# Shaping an antibody interface against a Penicillium NmrA-like protein

The target is an NmrA-like domain-containing protein from Penicillium. The site is mostly helical, with adjoining loops, and mixes hydrophobic side chains with polar and charged ones.

Target sequence: MGLADFMKGGEHEAAASEIMNMDISTELSAPLVAKHLVYQAAGGYDKVCEARGKPESIEKAQEMMSLFWTAFLAKFIENGVKIDNEAEVKSEAERLSKQVLIDSGEYQS

Starting antibody Fv: VH: EVQLQQSGPELVKPGASVKMSCKASGYTFTRPNMHWVKQKPGQGLEWIGYIDPESGDTKYNEKFKGKATLTSDKSSSTAYMELSSLTSEDSAVYYCARPFFREYWGQGTLVTVSA VL: DIVMTQSPATLSVTPGDRVSLSCRASQSTYGFTHWYRQKSHESPRLLIKYWWKLTSGIPSRFSGSGSGSDFTLSINSVEPEDVGVYYCQNDEHMILTFGSGTKLEIK

A model of the two together, with the target as the first chain:
């Protein structure tokens, strides 16, 4: 079972769905954006793990997740998405990425 | 439902200019950027540039600088592209597209440049 | 600038065949490569976002795979409605770069 499957039906998938149905001119809260980004990053993470196996440590897994959600955040910014606190998005995405890796049973804290 | 409705086909003479439109409906016409894409008959897709409907800022593929001019009008939710100094190389279908969030494409505007 | 190289240029197949279309980016790109299909006289239609994510409403016989700079679109059982031209496309830095296309046709 992949990380994205673990997150289905949860608050991250809900945030991703909510954002995709919003008018893009809406200023988004940092917690909402962070949940969306981590959910999308989990999809990419799972695909890399299918090809190359699970990272050897939670630190390496967090690094891989951050490659994805950072790229997706940059995409949001480049497209003019308005976010109330960009720095908070980054800190929340980092926290949530670690939390889902632990909560899914992929790693121990 | 989001729709991008483009203006009808154009038959124009070499050396003239043409201005086509892309009317957006079903969302607030601001960001994200509106892109324009060229496709000559039987050929692939070529990016022209984009416009930010909120700010009016543009970015062009270097190949189309001086050929294409992108503008927009927020009050009518319409993006425009003007092609200048037309030659037979400009005969193509031109698409507007909004590729971010949910992706939408217009139906295309056929431009035929004929002496 | 990123260049997208597609192969083959044309695939002629029989319905039911499994096919794979190849796309290579001139440099590594992580979440910015997508797949489109364009049917005759229609606008391009997004099939796969971010090289792996199947778009809502696209049949599950379509799938995307790849890593870094090499990407594959697979159709596990081609149907007649799948004819058209397939483009990979990169949108890094808001620049849309299309591959030259792979034409899929029925024998």
């Amino acid at each position: 079972m992949g990380l994205a499957d673990f997150m289905k039906g949860g608050e991250h998938e809900a945030a991703a769905s909510e954002i995709m149905n919003m008018d893009i001119s809406t200023e988004l809260s940092a917690p909402l954006v962070a949940k969306h980004l981590v959910y999308q990053a989990a999809g990419g993470y799972d695909k890399v793990c299918e090809a190359r196996g699970k990272p050897e440590s939670i630190e390496k897994a967090q690094e891989m997740m951050s490659l994805f959600w950072t790229a997706f955040l940059a995409k949001f910014i480049e497209n003019g998405v308005k976010i109330d606190n960009e720095a908070e998005v980054k800190s929340e995405a980092e926290r949530l990425s670690k939390q889902v890796l632990i909560d899914s049973g992929e790693y121990q804290s | 439902e989001v729709q991008l409705q483009q203006s009808g086909p154009e038959l124009v003479k070499p050396g003239a200019s043409v201005k086509m439109s892309c009317k957006a409906s079903g969302y607030t016409f601001t960001r994200p950027n509106m892109h324009w894409v060229k496709q000559k008959p039987g050929q692939g897709l070529e990016w022209i540039g984009y416009i930010d409907p909120e700010s009016g800022d543009t970015k062009y593929n270097e190949k189309f600088k001086g050929k294409a001019t992108l503008t927009s009008d927020k009050s009518s939710s319409t993006a425009y592209m003007e092609l200048s100094s037309l030659t037979s190389e400009d005969s193509a279908v031109y698409y507007c597209a909004r590729p971010f969030f949910r992706e939408y494409w217009g139906q295309g505007t056929l431009v035929t440049v004929s002496a | 600038d990123i260049v997208m190289t597609q192969s083959p240029a044309t695939l002629s197949v029989t319905p039911g065949d499994r096919v794979s279309l190849s796309c290579r980016a001139s440099q590594s790109t992580y979440g910015f490569t997508h797949w489109y299909r364009q049917k005759s006289h229609e606008s391009p239609r997004l099939l796969i976002k971010y090289w792996w994510k199947l778009t809502s409403g696209i049949p599950s016989r379509f799938s995307g795979s790849g890593s870094g700079s090499d990407f594959t679109l697979s159709i596990n059982s081609v149907e007649p409605e799948d004819v058209g031209v397939y483009y990979c496309q990169n949108d890094e830095h808001m620049i849309l770069t299309f591959g030259s296309g792979t034409k899929l046709e029925i024998k």

The prefixes H: and L: mark the binder's heavy and light chains, and target residues have no prefix. Numbering is sequential along each chain. Every structure is a prediction, and every effect comes from comparing modelled interfaces, not from measurement. Each mutant is made from, and judged against, the best design so far, called the template.

## The heavy-chain loops and the rim near E78

H:T28N changes a CDR-H1 threonine that hydrogen-bonds to D23 through both side chain and backbone. The result is a predicted loss. Asparagine rests against S25 without those bonds, suggesting that threonine's hydroxyl is better placed for the carboxylate.

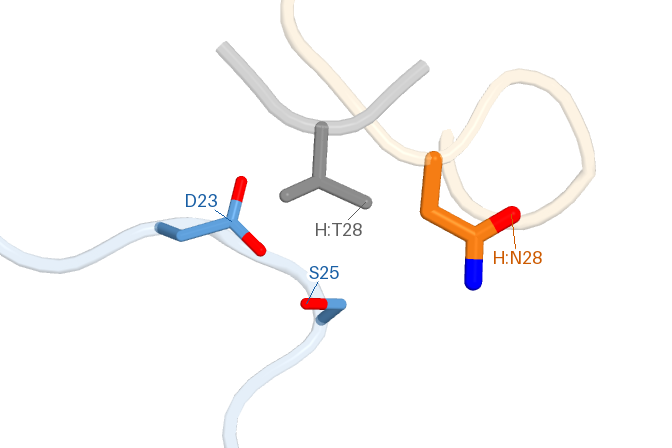
H:T28N beside D23 and S25, with the old side chain gray, the new one orange and target residues blue. In every panel, a dashed line is a polar contact in that particular model; the discussion ignores those that don't recur across predictions.

In CDR-H3, H:R102K replaces an arginine that hydrogen-bonds to N21 and the M20 backbone. Predicted affinity is essentially unchanged, and the template keeps arginine. Lysine still bonds to N21 and lies against M20, so either long, basic side chain seems to serve.

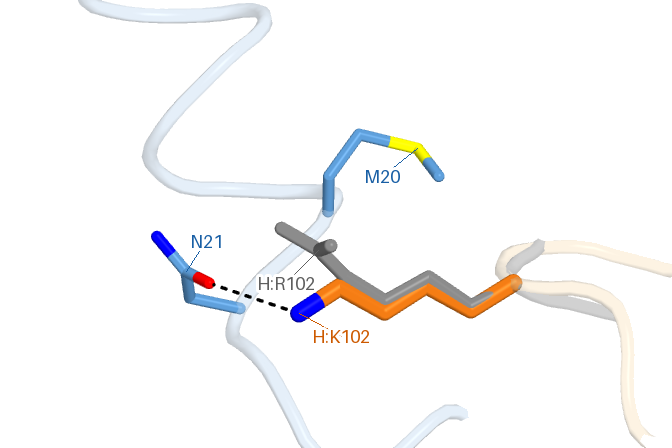
H:R102K with M20 and N21.

L:H93N alters a CDR-L3 histidine that only grazes E78. It is expected to reduce affinity. The mutant cannot be placed reliably on the target, and so faint an original contact does not explain why.

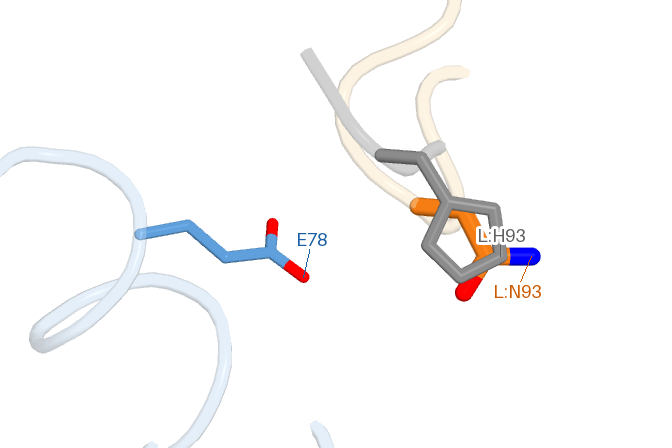
L:H93N next to E78.

H:P32E/H:F100Q/L:Y50F changes a proline touching I24, a phenylalanine nestled among I24, K75, F76, N79 and V81, and a tyrosine against F72. A large loss is predicted, and the binding geometry is uncertain. Polar groups may be costly near I24, but no single substitution can be blamed.

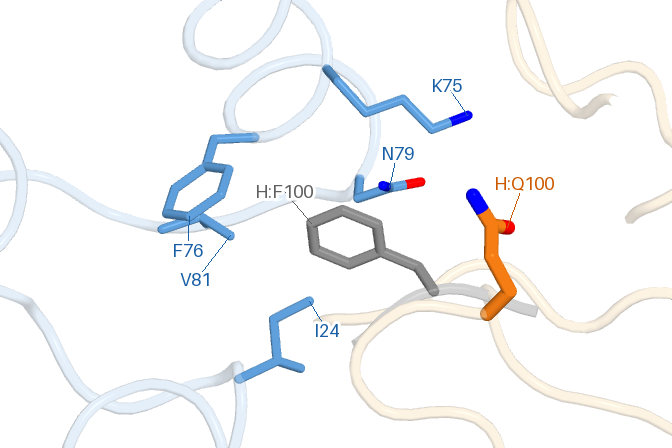
H:F100Q among I24, K75, F76, N79 and V81.

H:P32W changes only the proline against I24. This is a predicted loss, with no dependable model of the complex. Tryptophan may be too bulky, or the loop may need proline's rigidity.

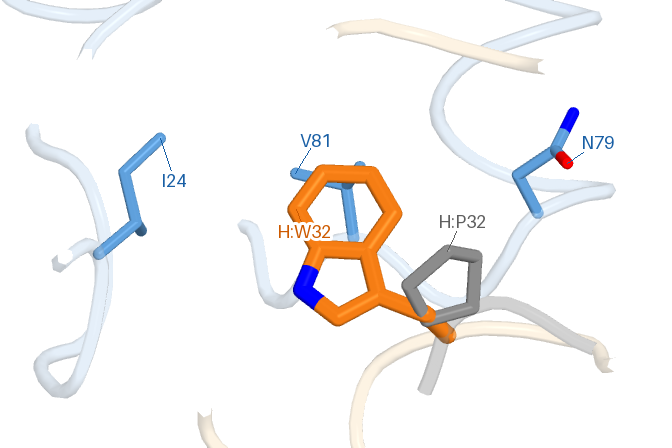
H:P32W with I24, N79 and V81.

H:F100Y adds a hydroxyl to the ring lying among I24, F76, V81 and their neighbours. Affinity is expected to fall. The new contacts are uncertain, but this largely hydrophobic patch may offer the hydroxyl no suitable partner.

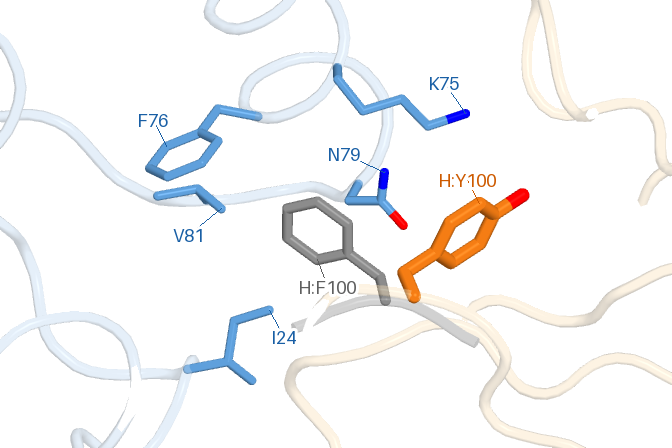
H:F100Y overlaid on the template's pose, with I24, K75, F76, N79 and V81.

H:T30H/H:F100H/H:R102F replaces a threonine with no persistent target contact, the same phenylalanine, and the arginine bonded to M20 and N21. The predicted loss is large, and the mutant has no reliable placement. Histidine is more polar than phenylalanine, and phenylalanine cannot make arginine's hydrogen bonds; either change could contribute.

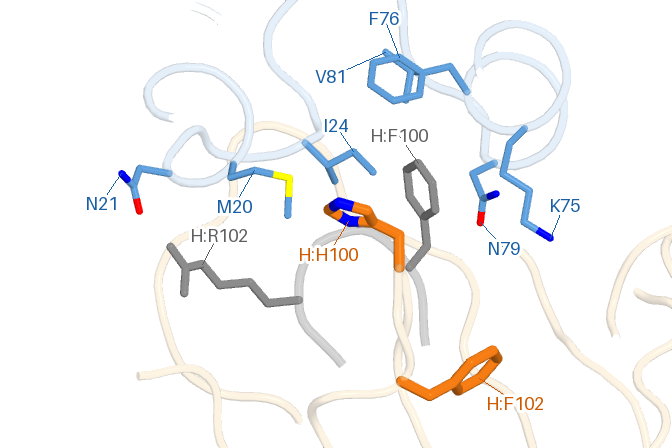
H:F100H/H:R102F overlaid on the template's pose, near M20, N21, I24 and F76.

H:R102G removes the side chain that reaches M20 and N21. It is expected to reduce affinity sharply. No trustworthy complex emerges, but the contrast with lysine suggests that reach and hydrogen bonding matter. Glycine may also loosen the loop.

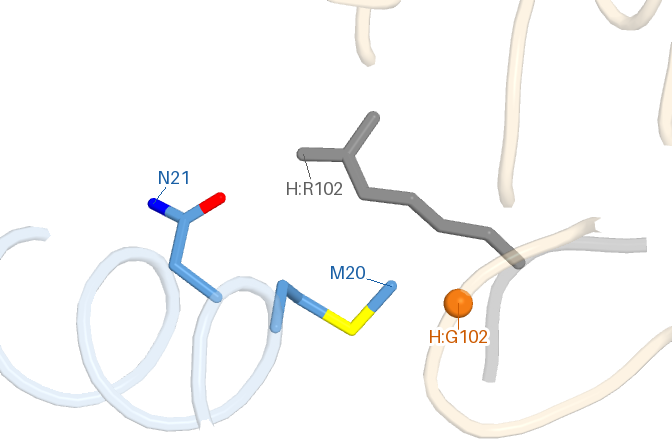
H:R102G beside M20 and N21.

H:F100I puts a branched aliphatic side chain in place of the ring that spans from I24 to V81. A large predicted loss follows, with the contacts unresolved. Hydrophobicity alone appears insufficient: taken with tyrosine, this points to a need for a flat, nonpolar ring.

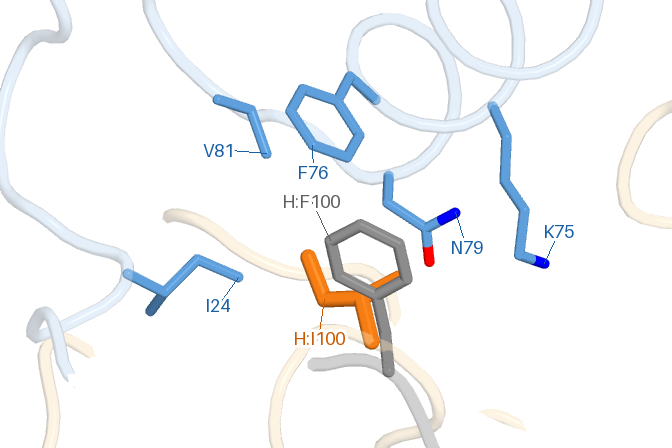
H:F100I with I24, K75, F76, N79 and V81.

Next door, H:F101L replaces a phenylalanine touching I19, M20, I24, F76 and V81. This brings a predicted gain and becomes the template. Leucine keeps all those partners except V81, while L:H93 gains a hydrogen bond to E78. The smaller side chain may let the antibody settle more comfortably.

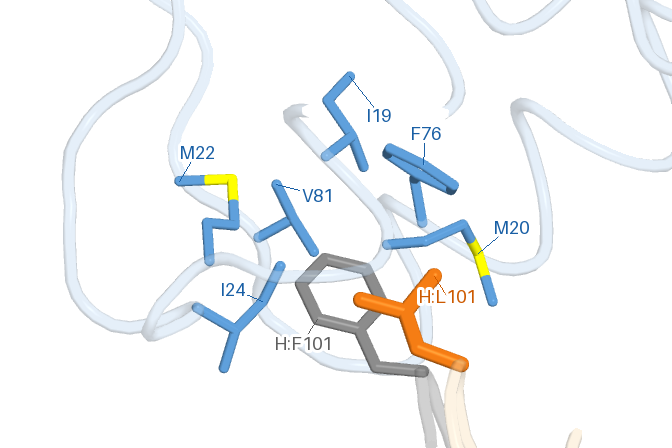
H:F101L among I19, M20, M22, I24, F76 and V81.

H:T28L/H:P32S/H:R102K alters the threonine now contacting D23 and S25, the proline now against N79, and the arginine at M20 and N21. Together they are expected to reduce affinity greatly. Leucine touches S25 but cannot bond to D23, and serine and lysine only brush the target. The L:H93 bond to E78 and the L:W52 contact with G44 also disappear. Lysine alone was tolerated earlier, so the CDR-H1 substitutions are the likelier cause.

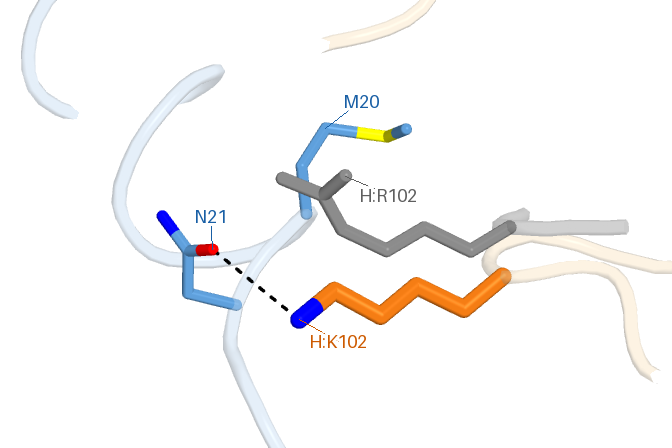
The H:R102K substitution with M20 and N21.

## The light-chain aromatics and the helix carrying K75

L:W52F shrinks a CDR-L2 tryptophan lying over G43, G44 and K47. The prediction is a loss. Phenylalanine keeps the same partners, although L:H93 loses its bond to E78. Glycines leave a helix surface open, and the broader indole may cover it better.

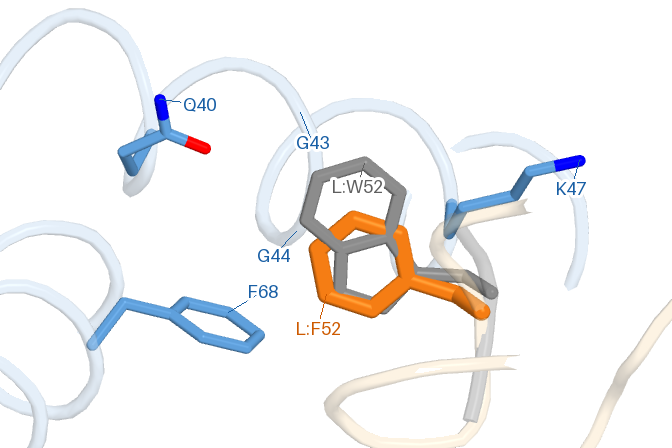
L:W52F with Q40, G43, G44, K47 and F68.

L:F32Y adds a hydroxyl to the CDR-L1 ring against A71 and K75. It is expected to enhance affinity and is carried forward. The ring's partners stay the same, but hydrogen bonds appear from L:Y30 to R52, from the L:G31 backbone to K75 and from the H:N33 backbone to N79, while the L:H93 bond to E78 is lost. The benefit may therefore be indirect, through a small shift of the loops.

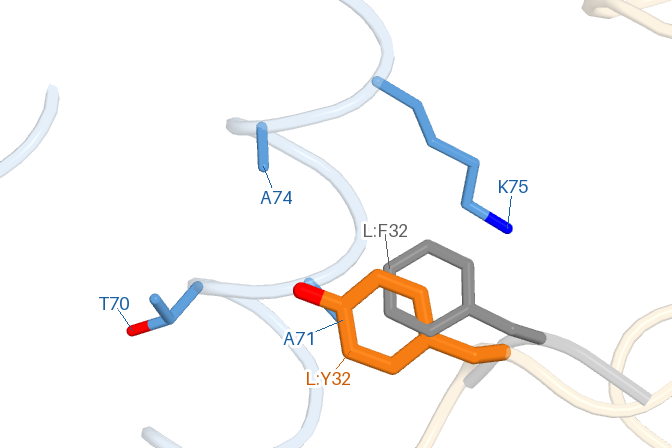
L:F32Y beside T70, A71, A74 and K75.

H:N33L/L:W51Q/L:W52A replaces an asparagine bonded to E78 and N79, plus neighbouring tryptophans that now cover G43, G44, K47, V48, F68 and F72. The outcome is a large predicted loss, without a credible bound arrangement. Stripping away aromatic surface is a plausible cause, though it cannot be separated from the heavy-chain change.

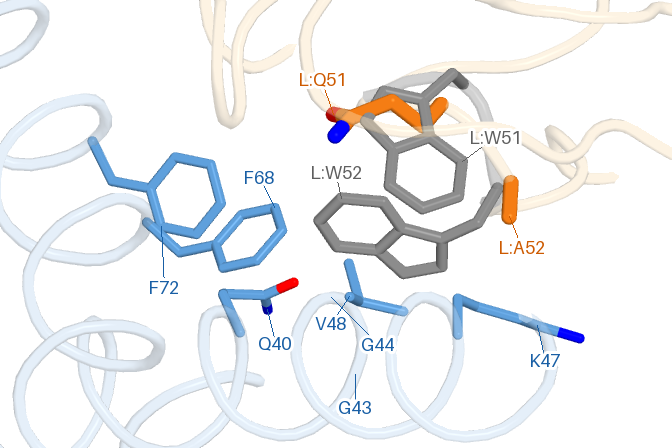
L:W51Q/L:W52A overlaid on the template's pose, near G43, G44, K47, V48, F68 and F72.

H:N33F changes just that asparagine, whose side chain bonds to the E78 backbone and whose own backbone bonds to N79. Predicted affinity drops. Phenylalanine leans on N79 with neither bond, and light-chain contacts with L67, F68 and K75 are lost. L:H93 regains its bond to E78, which apparently does not compensate.

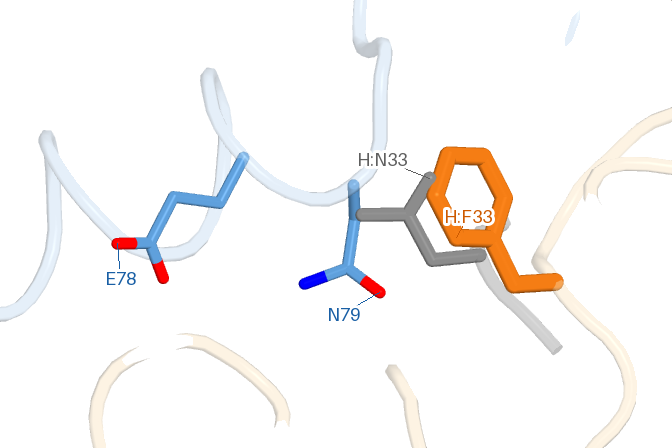
H:N33F with E78 and N79.

H:R102K/L:G31V/L:M94W changes the arginine at M20 and N21, a glycine whose backbone bonds to K75, and a methionine against E78. The combination gives a predicted gain and becomes the template. Valine reaches F68 and F72, tryptophan lies along K75, E78 and N79 and bonds to the K75 backbone, and lysine keeps the N21 bond. L:H93 bonds to E78 again. Lost are the bonds from H:102 to M20, L:31 to K75, H:N33 to E78 and L:Y30 to R52, along with the H:F100 contact with K75. Added light-chain packing probably outweighs these, though no substitution can be credited alone.

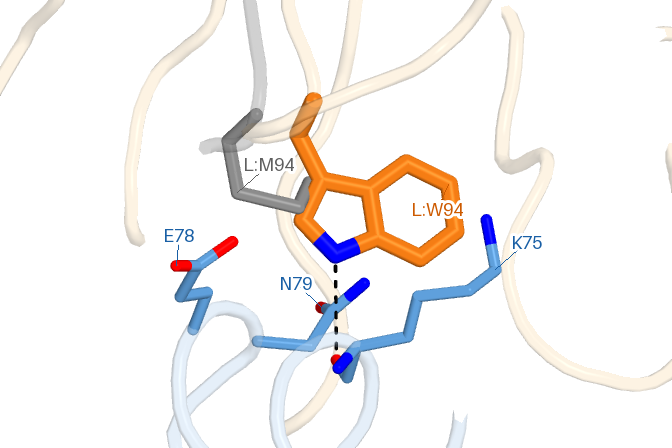
L:M94W alongside K75, E78 and N79.

L:V31L/L:Y50A/L:W52M alters the valine against F68 and F72, the tyrosine against F72, and the tryptophan over G43, G44 and K47. It is expected to reduce affinity substantially, and its position on the target is uncertain. Removing both aromatic rings may leave these helices poorly covered, and leucine may crowd the space that valine fills.

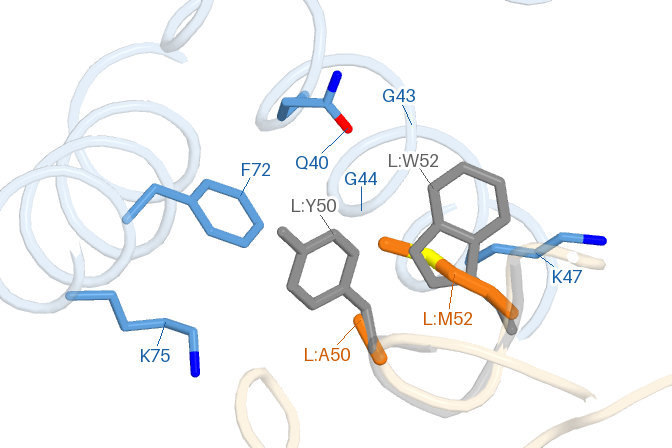
L:Y50A/L:W52M overlaid on the template's pose, near Q40, G43, G44, K47, F72 and K75.

## The whole interface

The best design carries H:F101L/H:R102K/L:G31V/L:F32Y/L:M94W. It shows a large predicted gain over the start, and its interface is modelled with confidence.

Final sequence: VH: EVQLQQSGPELVKPGASVKMSCKASGYTFTRPNMHWVKQKPGQGLEWIGYIDPESGDTKYNEKFKGKATLTSDKSSSTAYMELSSLTSEDSAVYYCARPFLKEYWGQGTLVTVSA VL: DIVMTQSPATLSVTPGDRVSLSCRASQSTYVYTHWYRQKSHESPRLLIKYWWKLTSGIPSRFSGSGSGSDFTLSINSVEPEDVGVYYCQNDEHWILTFGSGTKLEIK

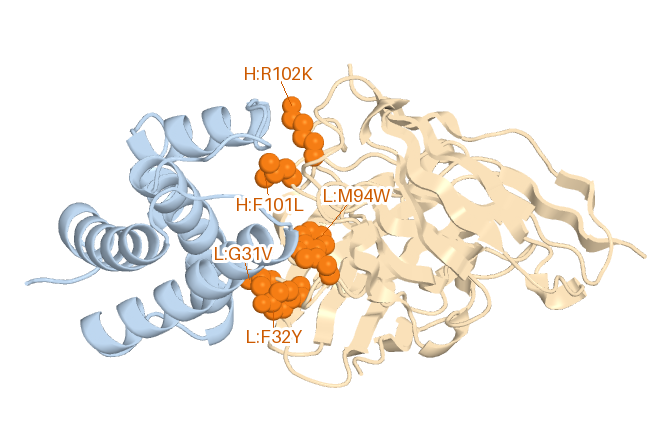
The final complex, with the target pale blue, the binder pale orange and side chains that differ from the start as orange spheres.

The predictions favor a hydrophobic CDR-H3 tip against the patch around I24 and F76, with phenylalanine at H:100 and leucine at H:101. Around it, they favor polar partners: threonine at H:28 for D23, asparagine at H:33 near N79, and lysine or arginine at H:102 for N21.

On the light chain, they favor broad coverage of the helices, with tryptophan at L:52 over G43 and G44, tyrosine at L:32 against A71 and K75, and histidine at L:93 near E78. L:V31, L:Y50, L:W51 and L:W94 add packing, though their support comes only from combined substitutions. L:D91 forms a salt bridge with K75 and L:K53 bonds to Q40, but neither is tested.

The changes to avoid, by these predictions, are polar or branched replacements at H:100, bulky rings at H:32 or H:33, removal of the H:102 side chain, and a smaller side chain at L:52.